Antibody design against a Pythiaceae Tctex-type dynein light chain

This site on the Tctex-type dynein light chain from Pythiaceae posed a largely polar problem. Its helices and adjoining loop mixed acidic side chains, small hydrogen-bonding groups and scattered hydrophobic residues, so an antibody had to repay the cost of displacing water with well-placed contacts. All structures and binding verdicts here came from computation, not experiment.

Target sequence: MPHNTKDFDFPLLKSDVTQIVQETVLSTLEGNAYDHKKVNDWTTTVAASCVDDLQKLSMNFKYIVTCFVRQRKGAGLELHSSSYWDEKTDGACIVSWENPTMSVVVSVYGIAITSSS

Starting antibody Fv: VH: EVKLDETGGGLVQPGRPMKLSCVASGFEFRMSKMNWVRQSPEKGLEWVAQIKTKARRSETYYSDSVKGRFTISRDDSKSSVYLQMNNLRAEDMGIYYCTSETAHIEYWGQGTLVTVSA VL: DVVMTQTPLSLPVSLGDQASISCRSSQSVLSGGVNNLLHWYLQKPGQSPKLLIYKASNRFSGVPDRFSGSGSGTDFTLKISRVEAEDLGVYFCSQSVKVPLTFGGGTKLEIK

Folding the sequences together gives this model.
């Protein structure tokens, strides 16, 4: 495959990243009710599976994936992140999912692998 | 309403090709893996081929019994999946179902009958 | 390949009976330590298969609560608490943990 600078532009992957994250969340959590005893395994599985699948999508980025699951209790959630990075090549993709008993947020941060020589 | 509508089955002589088509509606087709599964009295339900989503580079997978003879493909703009079957054998006879899959096969079409007769 | 073995092959019942169908896989269908990717389908006479239970124990939309699934790893059971005429047909288990996707040989639920 020919190499080009678009291969190092994380924002261009946002649609594919969102789809991969949505698929992983559904396959892991669909049909499950919030369960304090299992939620650690669920969040671990979602985050690890996303990282594995994202590196297959593109090896041109370092990835950070966080998975947040909370029981739905009616309170609001404010989630914010700040980054010092290259705004042209690096980025984030935030995917939300919920069911009647829980609320899930998966954040993917992609940092382009660049070389300066 | 989810709908999967297979067409293209019929009678074919051994060694000849046939192409099956499946048109989908009522769900987000581009978000689903698609399979062909066939059913015969001798072997029951037998998975034939799978094609993944565009985000997974539309990768294809085949059962050993059909590798090299069958090709699965999809066209997301037409919400369609296809099965090109070459060099058909008597063992390939059966009802062919188009299926949609996320983490499990969720929906099945009505099936299209493939008969291989000398 | 993951081999799926169902028992019994034929299950004659009277209406209102409880029915129990077993599915055993040759390898664990537990994915990521959290989900048993074992699913149950019903094929009524003259129809295509339809999803009943996914991930061992979750009823698909519209499936009556007289259907229940249980099990973990390699051994799974589908139970019907009170069989009705509309429940007759062939039941299949299936795994989706590995390609090739594989199905059990079927259990025919029929009137005694």
């Amino acid at each position: 495959m020919p190499h080009n600078t678009k291969d190092f532009d994380f924002p261009l992957l946002k649609s594919d990243v969102t789809q991969i994250v949505q698929e992983t969340v559904l396959s892991t959590l669909e049909g499950n009710a919030y369960d304090h005893k299992k939620v650690n395994d669920w969040t671990t599985t979602v985050a690890a599976s996303c990282v594995d699948d994202l590196q297959k999508l593109s090896m041109n980025f370092k990835y950070i994936v966080t998975c947040f699951v909370r029981q739905r209790k009616g309170a609001g959630l404010e989630l914010h992140s700040s980054s010092y990075w290259d705004e042209k090549t690096d980025g984030a993709c935030i995917v939300s999912w919920e069911n009647p008993t829980m609320s899930v947020v998966v954040s993917v941060y992609g940092i382009a692998i660049t070389s300066s020589s | 309403e989810v709908k999967l509508d297979e067409t293209g089955g019929g009678l074919v002589q051994p060694g000849r090709p046939m192409k099956l088509s499946c048109v989908a509606s009522g769900f987000e087709f581009r978000m689903s893996k698609m399979n062909w599964v066939r059913q015969s009295p001798e072997k029951g339900l037998e998975w034939v081929a799978q094609i993944k989503t565009k985000a997974r580079r539309s990768e294809t997978y085949y059962s050993d019994s059909v590798k090299g003879r069958f090709t699965i493909s999809r066209d997301d703009s037409k919400s369609s999946v296809y099965l090109q079957m070459n060099n058909l054998r008597a063992e390939d006879m059966g009802i062919y179902y188009c299926t949609s899959e996320t983490a499990h096969i969720e929906y099945w079409g009505q099936g299209t009958l493939v008969t291989v007769s000398a | 390949d993951v081999v799926m073995t169902q028992t019994p092959l034929s299950l004659p019942v009277s209406l209102g009976d409880q029915a129990s169908i077993s599915c055993r896989s040759s390898q664990s269908v537990l994915s990521g330590g959290v989900n048993n990717l074992l699913h149950w389908y019903l094929q009524k006479p003259g129809q295509s298969p339809k999803l009943l239970i996914y991930k061992a124990s979750n009823r698909f939309s519209g499936v009556p609560d007289r259907f229940s699934g249980s099990g973990s790893g390699t051994d799974f059971t589908l139970k019907i608490s009170r069989v009705e005429a509309e429940d007759l047909g062939v039941y299949f288990c299936s795994q989706s943990v590995k390609v090739p996707l594989t199905f059990g040989g079927g259990t025919k639920l029929e009137i005694k």

Numbering ran sequentially along each chain, and the starting antibody served as the first baseline.

Round 1 combined heavy-chain Arg57→Lys with light-chain Val34→Ile and Asn58→Arg. The arginine had hydrogen-bonded to the target's Leu57 backbone, the valine had rested against target Asp41, Trp42 and Thr45, and the asparagine against Gly31. The set was predicted to be severely damaging and was dropped. No reliable binding arrangement emerged, leaving the cause unknown.

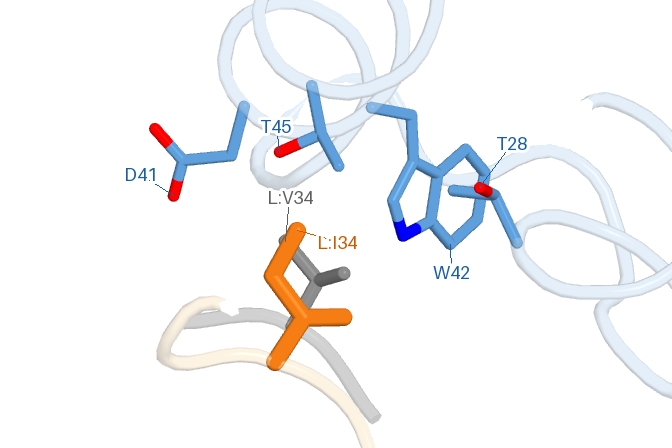
Light-chain Val34→Ile near target Asp41, Trp42 and Thr45, with the old side chain gray, the new one orange and the target blue. The close-ups each come from a single predicted structure, whose polar contacts are dashed; a bond that most other predictions lack is treated as absent in the text.

Round 2 tried heavy-chain His104→Ser with light-chain Gly32→Lys and Lys55→Arg. The histidine had grazed target Glu30, the glycine's backbone had bonded to Thr45, and the lysine to the backbone of Ser27 and Glu30. The trio was predicted to strengthen binding greatly and became the baseline. Light-chain Lys32 lay along target Thr45 and hydrogen-bonded to Ser49, light-chain Arg55 kept only the Glu30 bond, and heavy-chain Ser104 made no lasting contact. Heavy-chain Glu106 also lost its close approach to target Glu30. The added reach and relief of like-charge repulsion may both have contributed.

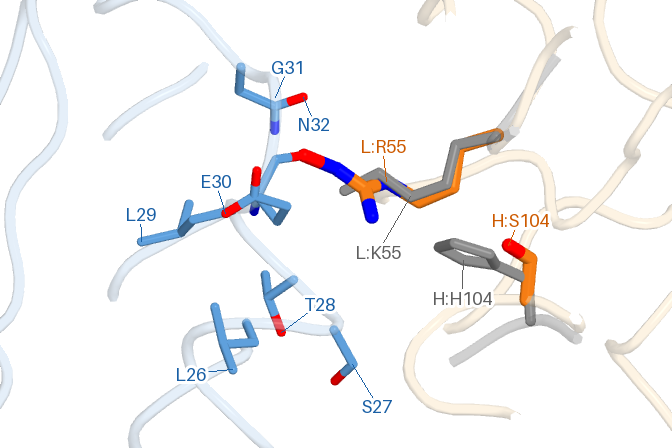
Light-chain Lys55→Arg and heavy-chain His104→Ser beside target Leu26 to Asn32.

Round 3 introduced light-chain Asn35→Phe and Arg55→Tyr, replacing hydrogen bonds to the backbone of target Thr28 and Glu30, respectively. The pair came out far behind in the prediction and was discarded. The complex could not be modelled confidently, but bulky rings plausibly suited this exposed backbone poorly.

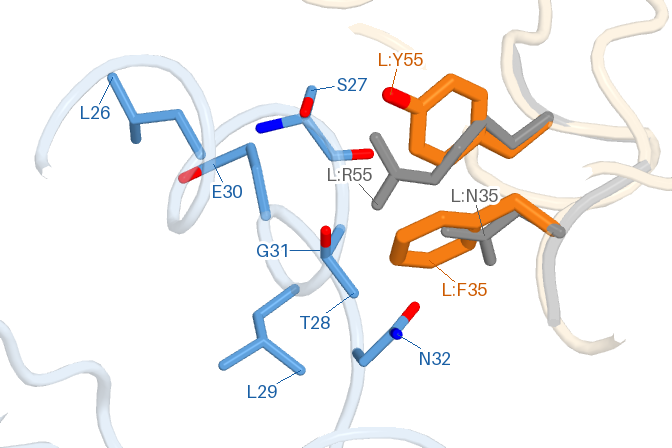
Light-chain Asn35→Phe and Arg55→Tyr, laid onto the earlier pose, beside target Leu26 to Asn32.

Round 4 made light-chain Val34→His, Tyr54→Asn and Asn58→Asp. The valine had contacted target Asp41 and Thr45, while the framework tyrosine and the asparagine had brushed the Glu30 to Asn32 loop. These mutations were expected to hurt badly, and the baseline stood. With no trustworthy pose, repulsion between the new aspartate and target Glu30 was only a guess.

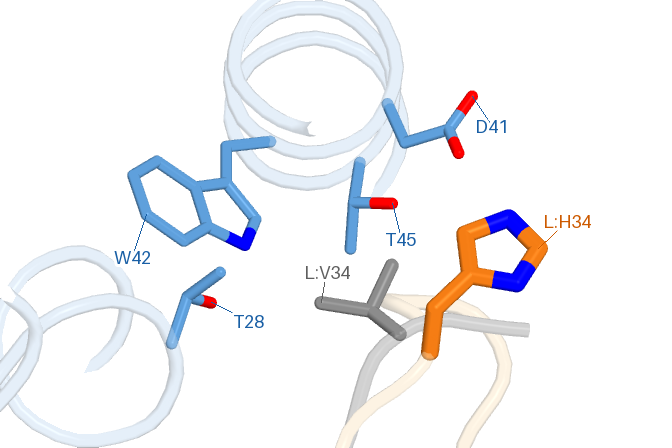
Light-chain Val34→His, laid onto the earlier pose, near target Asp41, Trp42 and Thr45.

Round 5 paired heavy-chain Arg30→Ser with light-chain Tyr54→Asn. The arginine had bonded to target Gln19 through both backbone and side chain, and the tyrosine had skimmed Glu30 and Gly31. Predicted binding weakened sharply, so neither was kept. The serine retained only the backbone bond and the asparagine had no stable partner, so either loss could have mattered.

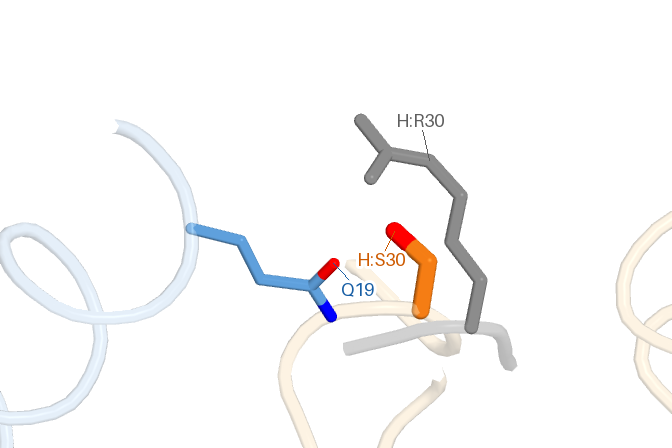
Heavy-chain Arg30→Ser beside target Gln19.

Round 6 revisited those positions and contacts with heavy-chain Arg30→Tyr and light-chain Tyr54→Lys. This pair came out behind in the prediction and was set aside. Again only the backbone bond to target Gln19 survived, and the lysine found no consistent contact. A large ring apparently could not replace arginine's flexible hydrogen-bond donor.

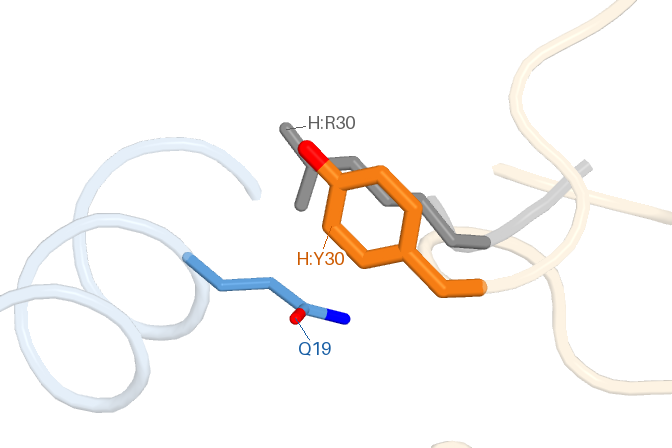
Heavy-chain Arg30→Tyr beside target Gln19.

Round 7 tested heavy-chain Lys54→Arg and Glu106→Lys, at positions with no persistent target contact. The pair was predicted to be advantageous and entered the baseline. The arginine formed a salt bridge with target Asp16 and the lysine with Glu30, while light-chain Arg55 gained bonds to target Asn32 and the Ser27 backbone. Matching positive charges to these acids probably helped.

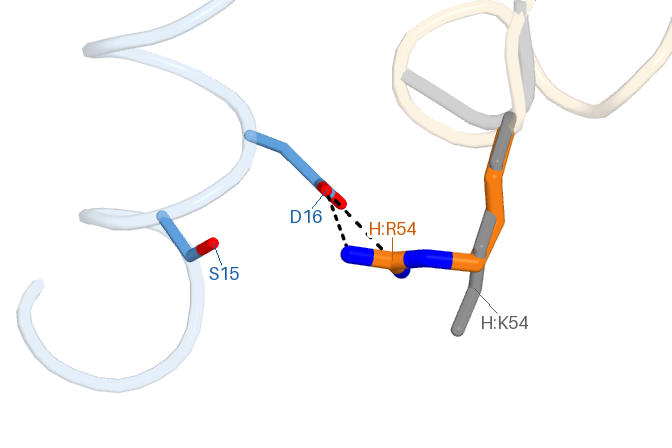
Heavy-chain Lys54→Arg near target Ser15 and Asp16.

Round 8 restored two starting residues through heavy-chain Ser104→His and light-chain Arg55→Lys. The serine had been unengaged, whereas the arginine had bonded to target Ser27, Glu30 and Asn32. The reversions came out ahead in the prediction and were carried forward. The histidine nestled against target Ser27, bonding to its backbone and side chain, and heavy-chain Ala103 settled against target Leu26 and Glu30. This closer CDR-H3 fit seemingly outweighed two losses: light-chain Lys55 held only the target's Glu30 backbone, and heavy-chain Lys106 gave up its salt bridge.

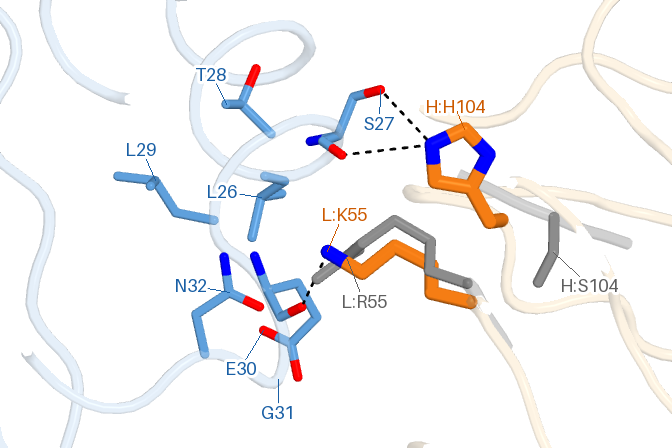
Light-chain Arg55→Lys and heavy-chain Ser104→His beside target Leu26 to Asn32.

Round 9 combined heavy-chain Arg30→Gly and Arg54→Phe with light-chain Tyr54→Ile. The arginines had engaged target Gln19 and Asp16, respectively, and the tyrosine had skimmed Glu30 and Gly31. The set was expected to hurt and was not adopted. Glycine kept only the backbone bond, while phenylalanine and isoleucine made glancing contacts. Losing the arginines' polar interactions was a likely cost.

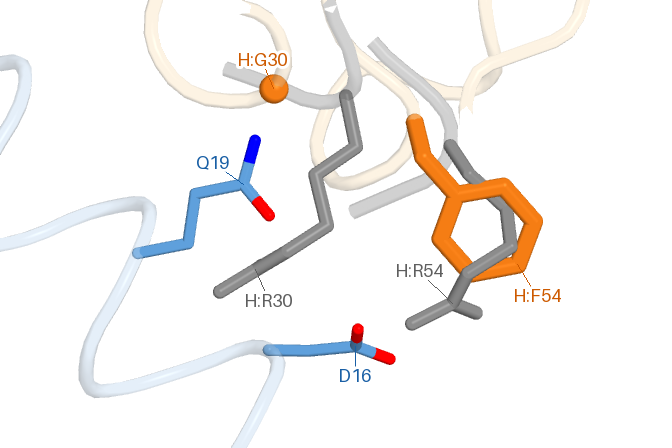
Heavy-chain Arg30→Gly and Arg54→Phe near target Asp16 and Gln19.

Round 10 brought heavy-chain Arg57→Tyr and His104→Ser together with light-chain Asn35→His. The arginine by then formed a salt bridge with target Asp16, the histidine held Ser27, and the asparagine bonded to the Ser27 and Thr28 backbone. The prediction put this variant far behind, and it was dropped. The tyrosine lay against target Leu57 and bonded to its backbone, the serine disengaged, and the new histidine merely leaned on Thr28. The Leu57 contact apparently could not repay those losses.

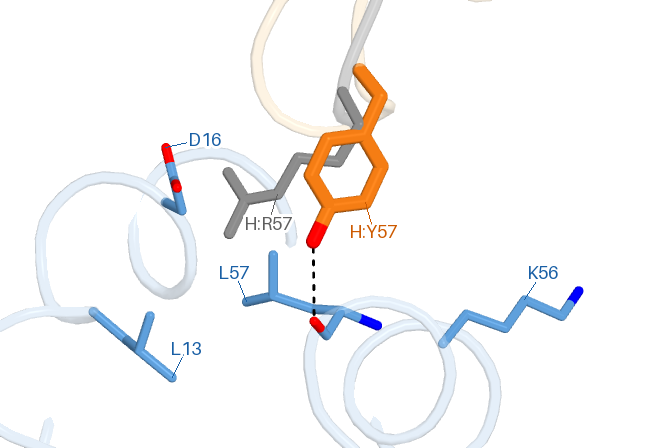
Heavy-chain Arg57→Tyr near target Leu13, Asp16, Lys56 and Leu57.

Round 11 tried heavy-chain Arg57→His and light-chain Asn35→Ser, altering the same links to target Asp16 and the Ser27 and Thr28 backbone. The pair was predicted to be highly damaging, leaving the baseline unchanged. The histidine only grazed target Lys56 and Leu57, and the serine made no hydrogen bonds to the target. Both side chains were probably too short for their predecessors' roles.

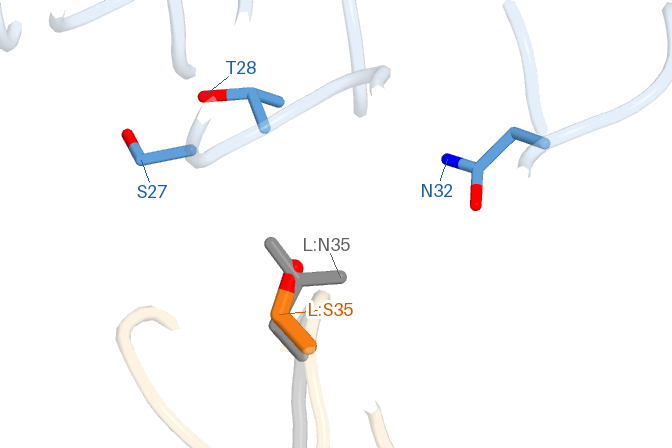
Light-chain Asn35→Ser near target Ser27, Thr28 and Asn32.

Round 12 made heavy-chain Met31→Tyr, Thr53→His and Ala55→Val. The methionine had contacted target Gln19, the threonine had bonded to Glu23, and the alanine had sat against Asp16 and Gln19. The trio was predicted to weaken binding greatly and was discarded. The new residues still met this helix, with valine reaching target Ile20, but heavy-chain Arg30 lost target Gln19 and heavy-chain Arg56 lost target Ile20. The added bulk may have displaced these neighbors.

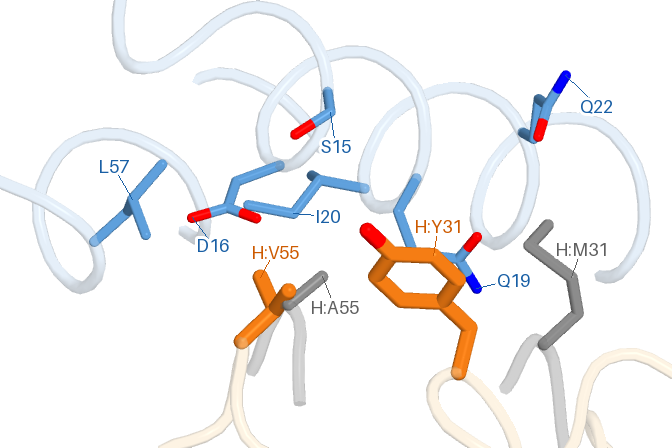
Heavy-chain Ala55→Val and Met31→Tyr near target Asp16, Gln19, Ile20 and Gln22.

Round 13 combined heavy-chain Thr53→Asp with light-chain Val34→Ser and Asn58→Ser. The threonine had bonded to target Glu23, the valine had covered Asp41, Trp42 and Thr45, and the asparagine had brushed Gly31. The set was expected to hurt severely and went no further. The aspartate bonded to target Gln19, and the serines to Asp41 and the Gly31 backbone, respectively. These bonds probably could not offset lost hydrophobic contact and an acid placed near target Glu23.

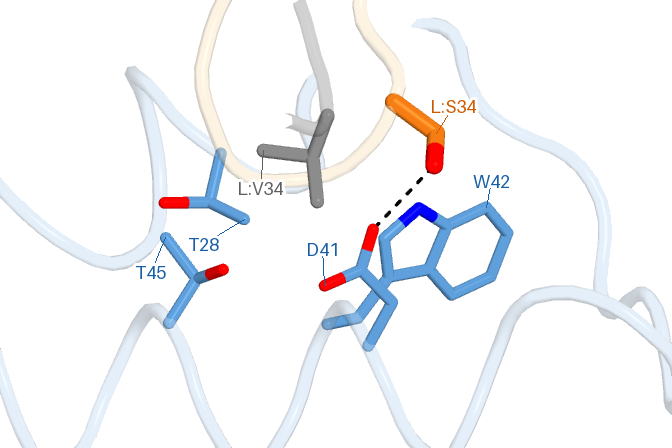
Light-chain Val34→Ser near target Asp41, Trp42 and Thr45.

Round 14 paired heavy-chain His104→Asn with light-chain Asn58→His, at positions that had held target Ser27 and brushed Gly31, respectively. The pair was predicted to be tolerated, with no clear gain, so the baseline remained. The asparagine disengaged, but the new histidine bonded to target Asn32 and the Gly31 backbone, and heavy-chain Lys106 regained target Glu30. Gains and losses seemed to cancel.

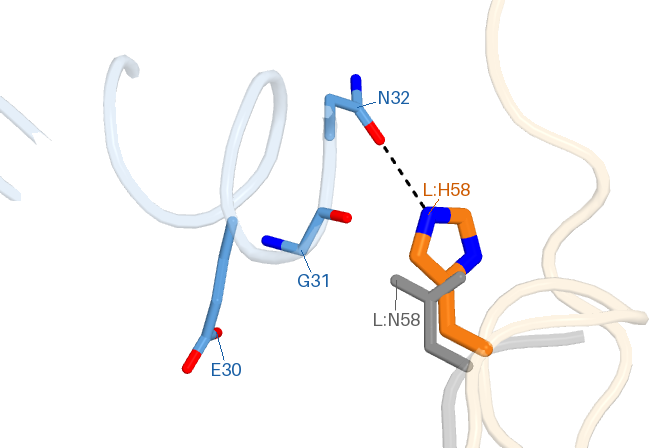
Light-chain Asn58→His near target Glu30, Gly31 and Asn32.

Round 15 tested light-chain Val34→Phe and Asn58→His, changing the contacts with target Asp41, Trp42 and Thr45 and with Gly31. This variant fell behind in the prediction and was not retained. The phenylalanine traded target Asp41 for Thr28, the histidine bonded to the Gly31 backbone, and heavy-chain His104 lost its bond to target Ser27's side chain. The larger ring may have shifted the fit, though its effect was not isolated.

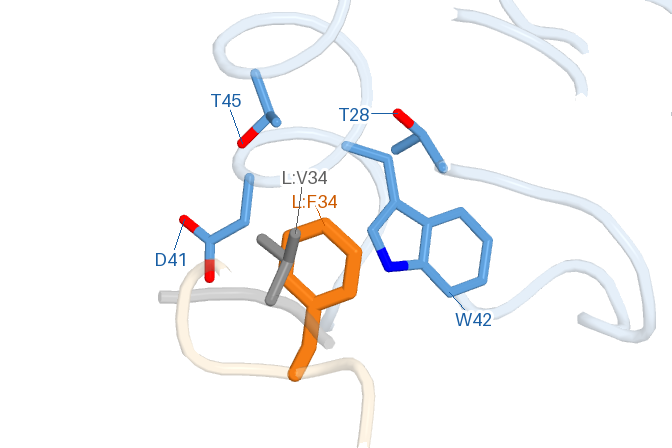
Light-chain Val34→Phe near target Thr28, Asp41, Trp42 and Thr45.

Round 16 made heavy-chain Arg54→Lys and light-chain Tyr54→Lys, replacing a salt bridge to target Asp16 and faint contact with Glu30 and Gly31. The pair was predicted to weaken binding and was dropped. The light-chain lysine formed a salt bridge with target Glu30, but the heavy-chain lysine disengaged. Together with round 7, this suggested that arginine reached target Asp16 more effectively than lysine.

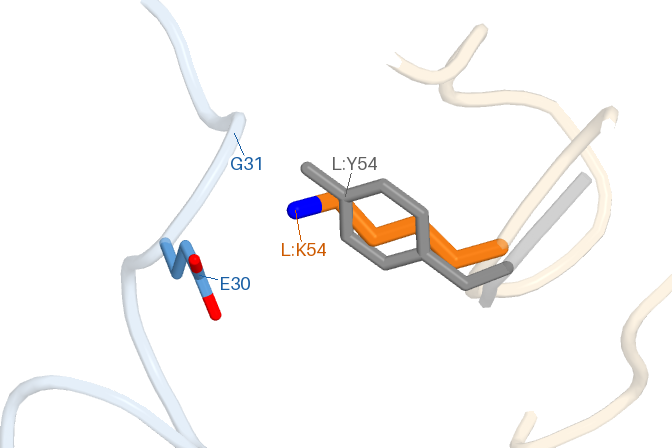
Light-chain Tyr54→Lys near target Glu30 and Gly31.

The round 8 design finished best, with a confidently modelled interface and much stronger predicted binding than the start. It retained light-chain Gly32→Lys and heavy-chain Lys54→Arg and Glu106→Lys.

Final sequence: VH: EVKLDETGGGLVQPGRPMKLSCVASGFEFRMSKMNWVRQSPEKGLEWVAQIKTRARRSETYYSDSVKGRFTISRDDSKSSVYLQMNNLRAEDMGIYYCTSETAHIKYWGQGTLVTVSA VL: DVVMTQTPLSLPVSLGDQASISCRSSQSVLSKGVNNLLHWYLQKPGQSPKLLIYKASNRFSGVPDRFSGSGSGTDFTLKISRVEAEDLGVYFCSQSVKVPLTFGGGTKLEIK

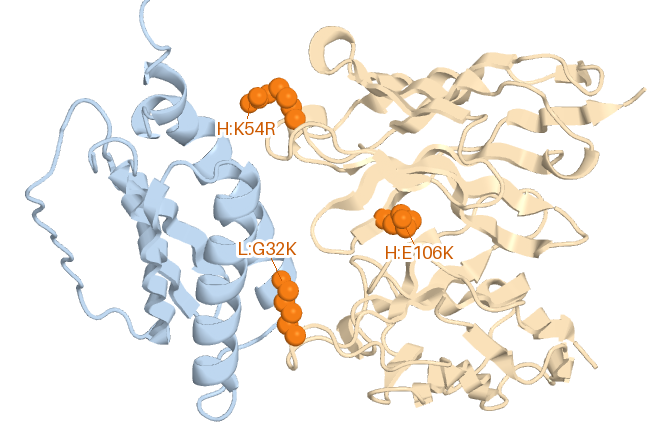
The final complex, with the target pale blue, the antibody pale orange and side chains differing from the start as orange spheres.

Although no mutation was tested alone, the predictions favored arginines facing the target's acids: heavy-chain Arg54 and Arg57 at target Asp16, and heavy-chain Arg56, which was never varied, at target Glu23 and Asp53. They also favored heavy-chain Arg30 bonding to target Gln19, with compact heavy-chain Thr53 and Ala55 against the same helix.

On the light chain, the preferred residues were long Lys32 reaching target Ser49, small hydrophobic Val34 against target Trp42, and Asn35 and Lys55 donating hydrogen bonds to the target's Ser27, Thr28 and Glu30 backbone. Heavy-chain His104 suited target Ser27 but appeared replaceable when other contacts compensated. The predictions argued against acids near target Glu23 or Glu30, extra bulk at the close contacts, and shortening the arginines. Every variant replacing light-chain Tyr54 also fell behind, for reasons its faint contacts did not explain.